# Designing a nanobody against an Hpt domain-containing protein

The target was an Hpt domain-containing protein from Alphaproteobacteria.

Target sequence: METKAKLRITIDKDLEDIVPGYLENREKDVILLPQAIRENNFDSLKMIGHRMKGSGAGYGFQQISDIGNSIEQAAAIQDLATIRDCLDQLIDYLGKIEVVYE

Starting nanobody, numbered sequentially rather than by an antibody scheme: DVQLVESGGGLVNPGGSLRLSCAASGRDFSNHTMGWFRQAPGKEREFVVAILRFGGTKDAVSLEGRFTISRDNAKNTVYLQINSLRPEDTAVYYCASREGLLPDGLPTPEDFDYWGQGTLVTVSS

Co-folded model of the target and the binder:
Amino acid sequence: METKAKLRITIDKDLEDIVPGYLENREKDVILLPQAIRENNFDSLKMIGHRMKGSGAGYGFQQISDIGNSIEQAAAIQDLATIRDCLDQLIDYLGKIEVVYE
Amino acid sequence: DVQLVESGGGLVNPGGSLRLSCAASGRDFSNHTMGWFRQAPGKEREFVVAILRFGGTKDAVSLEGRFTISRDNAKNTVYLQINSLRPEDTAVYYCASREGLLPDGLPTPEDFDYWGQGTLVTVSS
């Protein structure tokens, strides 16, 4: 059995009704990013990066904001290699977080 | 220790609907992606739909939204709602599971680690 170390994210209980939808939308980004990369669609990549950057920290997911910033900046200079690395980071992050509400 | 058991298959008329269930048992499904594949006679097992850890879904585009996946983590159960059934939907339907998110591209059977035995859906003419 292979188990990656989990990352516990403690979030204000007042956000309990919002955070599940927020995380569902980040999974949609994981689905959309590979297609945008294959299509060299830098406008879409920049838009996805921008919304991740602007939203992650507010919901308790600072690393999502950091990844989003990196995607947005890499899209502005058409750096696909960096965007692929960011996608891998996003996939890893979403796979290892464990959300706890307090 | 993961065990997946499908149910709900049977004979249905064209245009009908059917709901399949996949009862899962094991120690930790909360971080699993769950999916449905199907295999028609003489064909390879093909991807139908998957639901990711946090509820994001990915479906085969050719199925035109007729297949809806949902999950109930409290019951360790995944559902497949099939609407507007057609004779070409006749197949054995398999529930599948993998830890983590799906890799890039069209999901393949090799992307999934755990499989049910399948439930037969037959759409009559």

Every complex here was modeled, so structures and binding outcomes alike are predictions, not measurements.

## Design 1: F54K+L101Y

The binder's F54, in CDR2, lay against target L23, E27, L94 and I97, and its backbone hydrogen-bonded to E27. Binder L101, in CDR3, contacted target I91 and L94.

The pair was predicted to underperform the starting design by a wide margin, and no reliable binding mode emerged. Adding charge and bulk to a largely hydrophobic contact could explain that, though neither substitution was isolated.

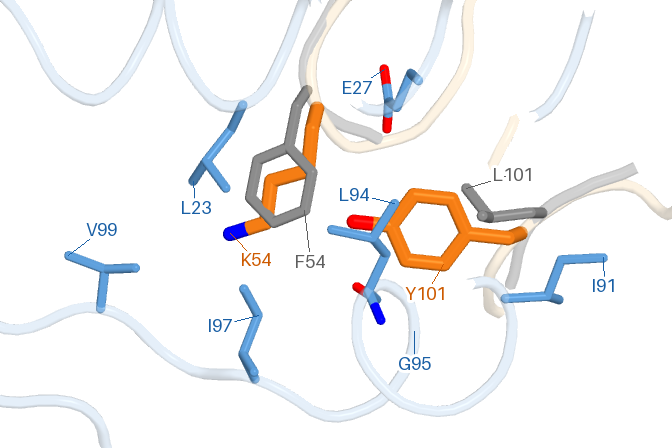
F54K+L101Y overlaid on the earlier pose near target L23, E27, I91 and L94, with old side chains gray, new ones orange and target residues blue. Only one of the repeated predictions is pictured each time, with dashes for its possible hydrogen bonds; a bond that most other predictions lack is treated as absent in the text.

## Design 2: K58Y

Binder K58, in CDR2, only grazed target I31. Tyrosine there weakened predicted affinity, leaving the starting design as the incumbent. The ring made fuller contact with I31, so the contacts did not explain the loss.

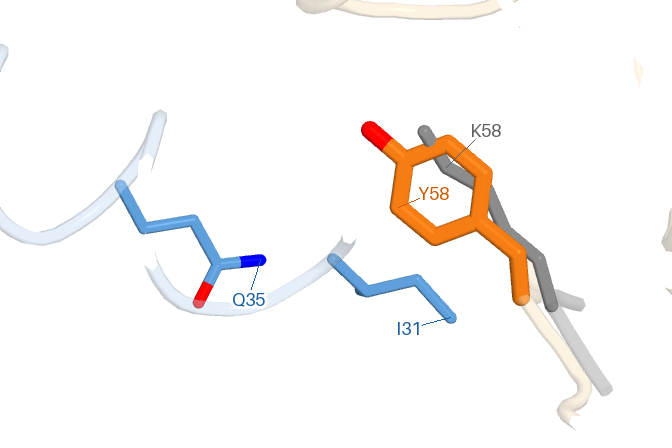
K58Y beside target I31 and Q35.

## Design 3: F54W+G56R

Binder F54 occupied the hydrophobic patch beside target E27, while G56 hydrogen-bonded to E27 through its backbone. The modeled effect on binding was detrimental.

The pose shifted: W54 reached target P20 and E24 but left L94, and R56 formed a salt bridge with E24. Binder R53 gained a salt bridge to target E27 but lost its backbone-mediated hydrogen bonds with E27 and I97. The new ion pairs apparently could not repay the disturbed fit.

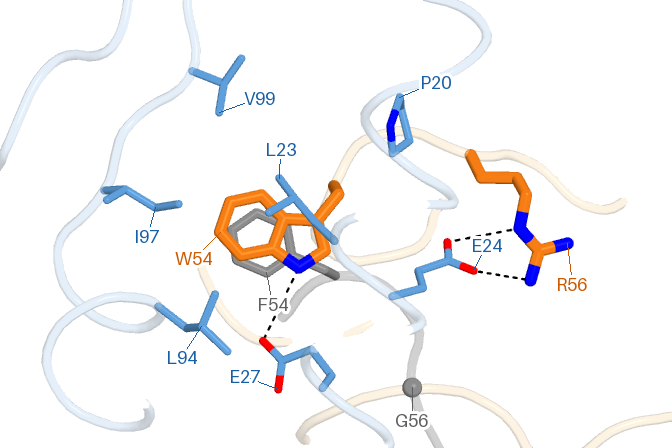
F54W+G56R with target P20, L23, E24, E27, L94 and I97.

## Design 4: L52G

Binder L52, in CDR2, rested against target E27. With glycine in place, the binder was predicted to fall short of the incumbent.

G52 hardly reached E27, although binder L102 picked up target I31. The leucine probably helped by covering the glutamate's nonpolar stem and steadying the loop.

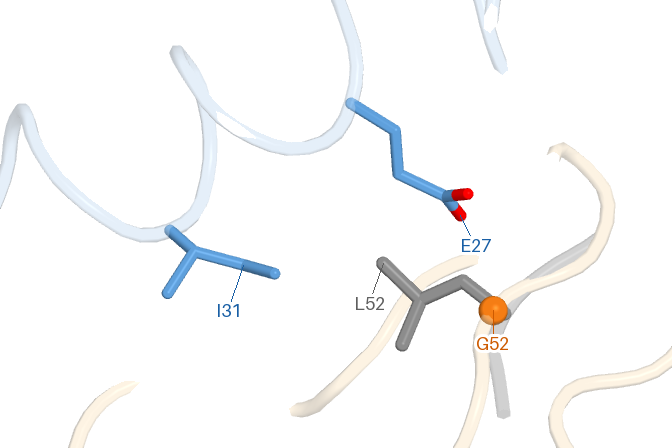
L52G near target E27 and I31.

## Design 5: T57G

Binder T57, in CDR2, had only a glancing contact with target I31. With glycine, the modeled association seemed to hold, and the incumbent stayed. The contact remained marginal, suggesting that the threonine side chain contributed little.

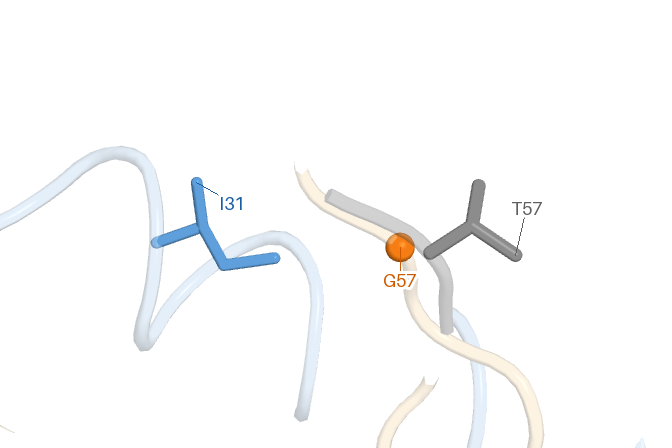
T57G next to target I31.

## Design 6: F54G

This substitution removed the binder's ring from among target L23, E27, L94 and I97. The predicted verdict was severe impairment.

The model found no convincing pose. Since F54G came alone, it pointed to the phenylalanine as an anchor, although glycine's flexibility may also have loosened CDR2.

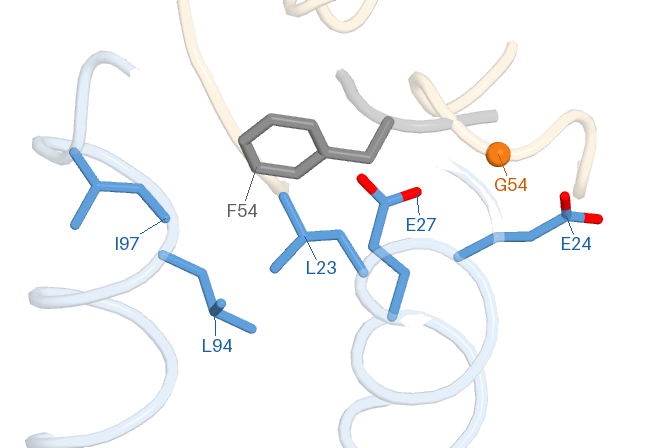
F54G facing target L23, E24, E27, L94 and I97.

## Design 7: N31S+L101I

Binder N31, in CDR1, brushed target K6, and binder L101 sat against target I91 and L94. This pair outperformed the incumbent in the predictions and replaced it.

S31 made no consistent target contact, while I101 kept I91 and traded L94 for V30. Isoleucine preserved the hydrophobic character of the contact, but the gain could not be assigned to either substitution.

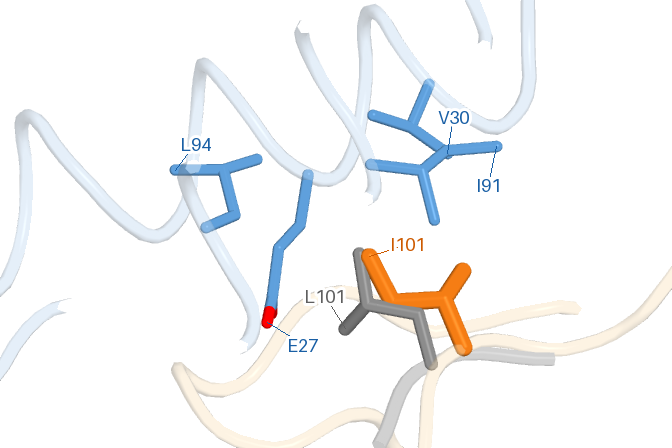
L101I among target E27, V30, I91 and L94.

## Design 8: K58Y

In the new incumbent, binder K58 still just skimmed target I31. Tyrosine lowered the expected affinity and was dropped.

Y58 leaned on I31, binder E99 gained a salt bridge to target K6, and binder I101 reached target L94. However, binder R53 lost its salt bridge to target E98, which may have contributed.

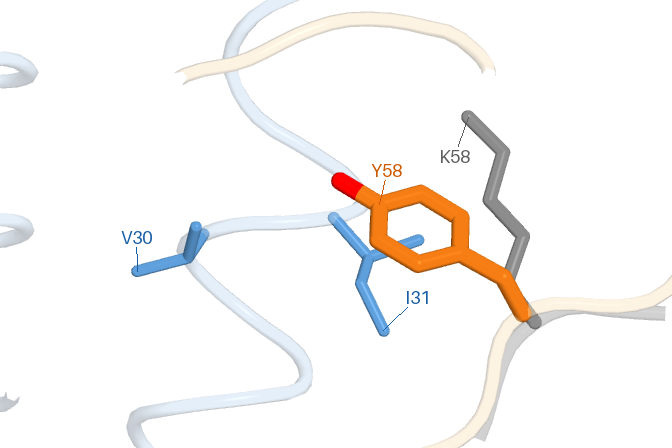
K58Y near target V30 and I31.

## Design 9: R53K+K58S

Binder R53, in CDR2, hydrogen-bonded to the backbone of target L94, G95 and I97, formed a salt bridge with E98, and bound E27 through its own backbone. Binder K58 grazed target I31. The computed effect of replacing both was unfavorable.

K53 kept the hydrogen bonds but not the salt bridge, S58 contacted I31, and binder I101 swapped target V30 for L94. Either the lost ion pair or the lost lysine at 58 could have been responsible.

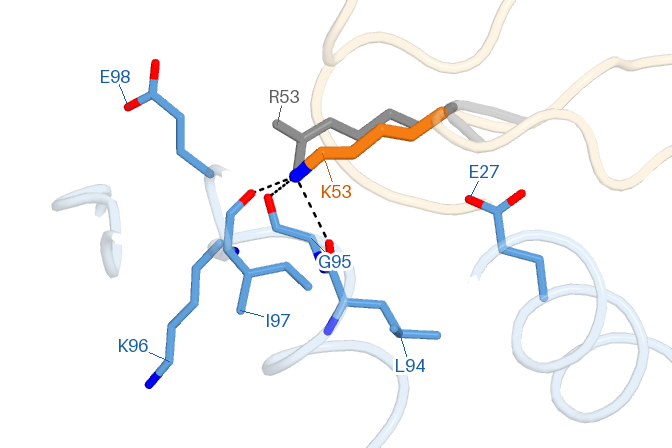
R53K with target E27, L94, G95, I97 and E98.

## Design 10: L52M

In this incumbent, binder L52 touched target E27 and I31. With methionine in place, the binder appeared to match the incumbent in predicted binding, so leucine stayed.

M52 kept both contacts, while binder E99 paired with target K6 and binder I101 reached target L94. Taken with L52G, this suggested that the position needed nonpolar bulk more than one exact shape.

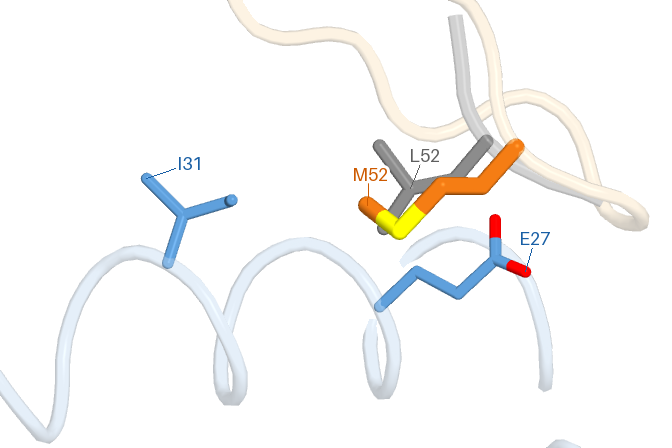
L52M against target E27 and I31.

## Design 11: L102P

Binder L102, in CDR3, had no persistent contact with the target. With proline, the modeled association seemed to improve, and this design became the incumbent.

P102 made no lasting contact either, so the contacts offered no explanation. Proline restricts the backbone and may have held CDR3 in a useful shape next to residue 101.

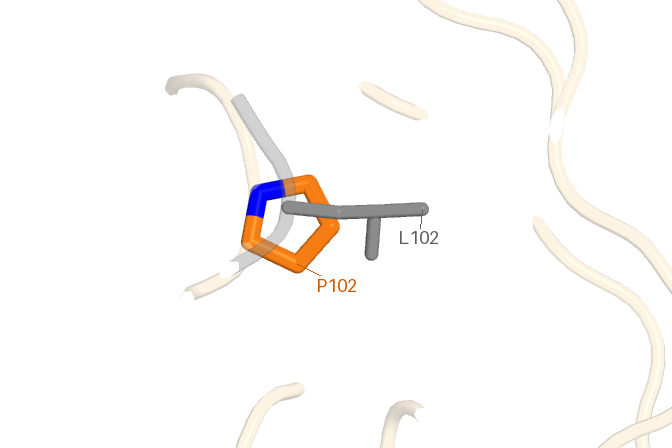
L102P, with no target residue close enough to be drawn.

## Design 12: F54K+G56N

Binder F54 now contacted target L23, E27 and I97, and the backbones of both F54 and G56 hydrogen-bonded to E27. The computed verdict on the pair was a large loss of binding.

No dependable pose was obtained. Lysine was presumably a poor replacement for a ring on a hydrophobic patch, but G56N could have added to the damage.

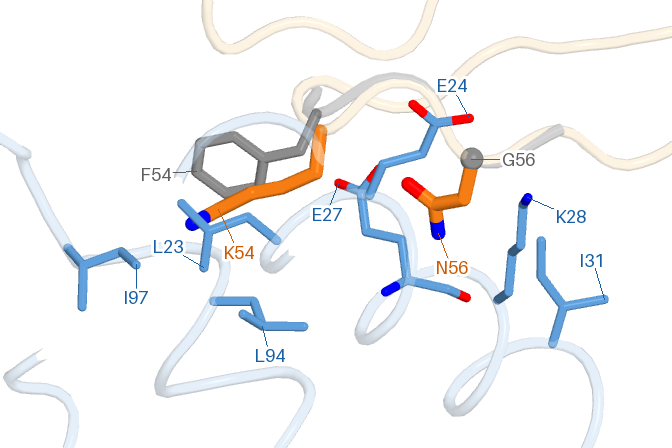
F54K+G56N overlaid on the earlier pose near target L23, E24, E27 and I97.

## Design 13: K58Y

With P102 present, binder K58 remained at the fringe of target I31. The tyrosine variant was predicted to trail the incumbent.

Once again, closer contact with I31 brought no benefit. Every replacement at 58 had removed a positive charge, so long-range attraction to this acidic target was a possible, unproven explanation.

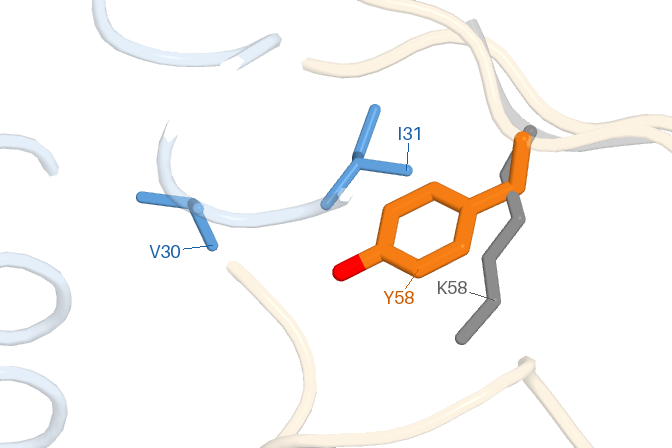
K58Y alongside target V30 and I31.

## Design 14: G55N

Binder G55, in CDR2, hydrogen-bonded to target E27 through its backbone. Asparagine left predicted affinity about where it was and was not carried forward.

N55 preserved that bond. Asparagine tolerates many turn conformations otherwise favored by glycine, which may be why it fitted.

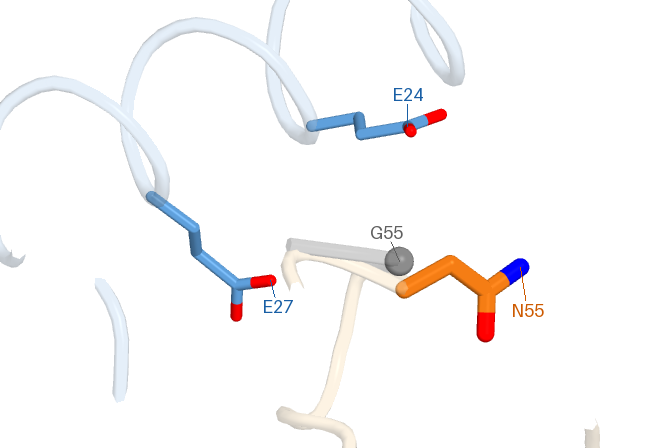
G55N near target E24 and E27.

## Design 15: R53Y+T57V

Binder R53 hydrogen-bonded to target E27 and the backbone of L94, G95 and I97, whereas binder T57 scarcely met target I31. The modeled effect on binding was strongly detrimental.

The binder could no longer be placed with confidence. Tyrosine cannot supply the several hydrogen-bond donors of arginine or lysine, making R53Y the likelier cause, although T57V was never tested alone.

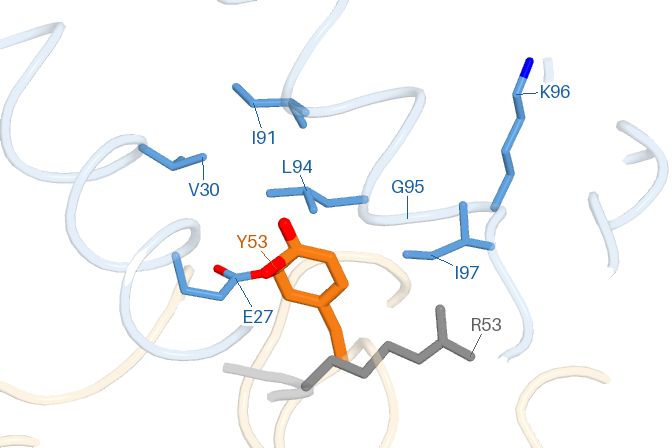
R53Y near target E27, L94, G95 and I97.

## Design 16: F54I

Binder F54 nestled against target L23, E27 and I97. With isoleucine in place, the binder was expected to bind far more weakly than the incumbent.

No trustworthy pose emerged. Hydrophobicity alone was apparently insufficient, perhaps because a shorter, beta-branched side chain could not fill the space of a flat ring.

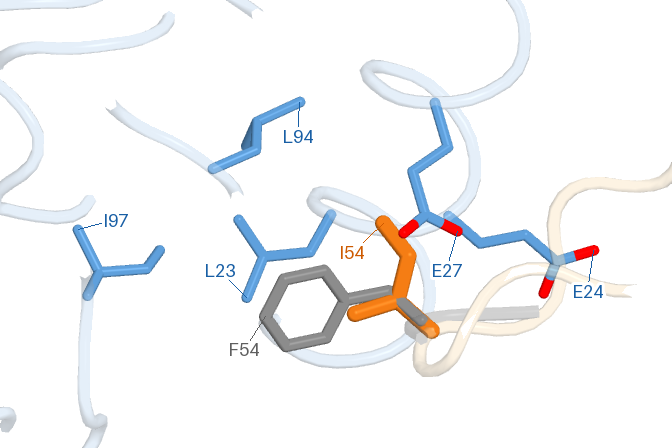
F54I overlaid on the earlier pose near target L23, E27, L94 and I97.

## Design 17: I101L

Binder I101 contacted target V30 and I91, and this substitution restored the original leucine. The predicted association improved, making this the incumbent.

L101 returned to I91 and L94, which probably suited its shape better. Binder D104 lost its salt bridge to target R38 and settled against L87, close to the like-charged D88, so the design gained despite less attractive local electrostatics. The reversal also hinted that N31S had driven the gain in design 7, although P102 had since changed the context.

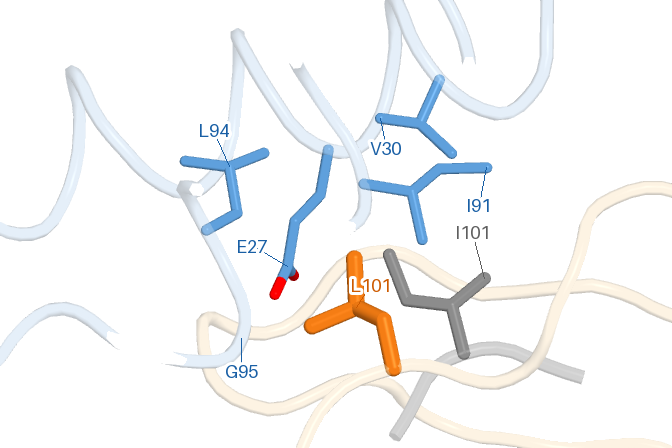
I101L among target V30, I91 and L94.

## Design 18: F54L

Binder F54 still sat against target L23, E27 and I97. With leucine introduced, the prediction was a major impairment, and the incumbent stood.

L54 touched L23, E27 and L94 and kept the backbone hydrogen bond, but missed I97. Binder L52 gained target I31, while binder R53, E99 and L101 lost their links to target G95, K6 and L94, respectively. Replacing the ring seemed to unsettle both loops.

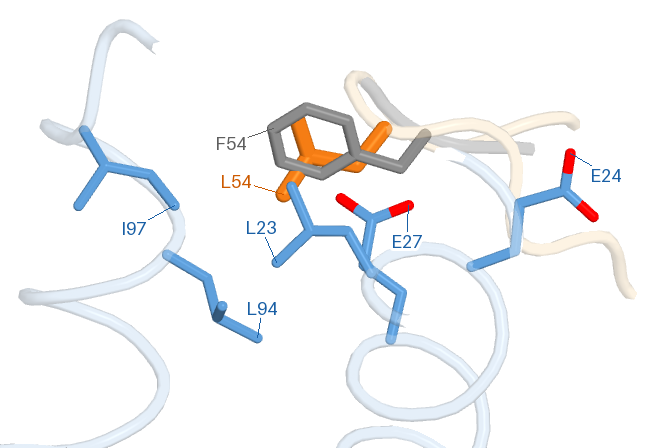
F54L with target L23, E27, L94 and I97.

## What this target wants from a binder

The best overall was design 17, carrying N31S+L102P, with a confidently modeled interface and far better predicted binding than the start.

Final sequence: DVQLVESGGGLVNPGGSLRLSCAASGRDFSSHTMGWFRQAPGKEREFVVAILRFGGTKDAVSLEGRFTISRDNAKNTVYLQINSLRPEDTAVYYCASREGLPPDGLPTPEDFDYWGQGTLVTVSS

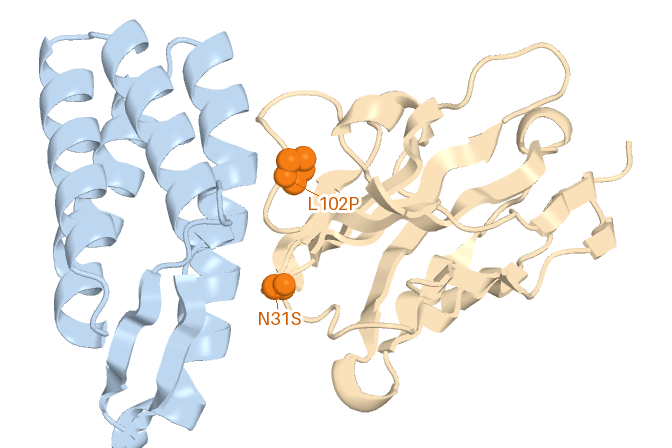
The final complex, with the target pale blue, the binder pale orange and side chains differing from the start as orange spheres.

The predictions favored a CDR2 whose backbone at 53 through 56 hydrogen-bonded to target E27. They favored phenylalanine at binder 54, against target L23 and I97, and arginine at 53, donating hydrogen bonds to the backbone of target L94, G95 and I97. Binder 52 needed nonpolar bulk, either leucine or methionine, while asparagine at 55 and glycine at 57 were tolerated.

In CDR3, they favored leucine at 101 against target I91 and L94, followed by proline at 102. Binder E99 added a salt bridge to target K6, though its value was untested. Serine at binder 31 may have helped without a steady contact.

The predictions argued against shrinking F54, making it aliphatic or putting tyrosine at 58. Bulkier or charged residues at 54, and replacements of R53 or G56, also fared poorly, though only in paired substitutions. Above all, they disfavored gaining peripheral contacts at the cost of the CDR2 fit around target E27.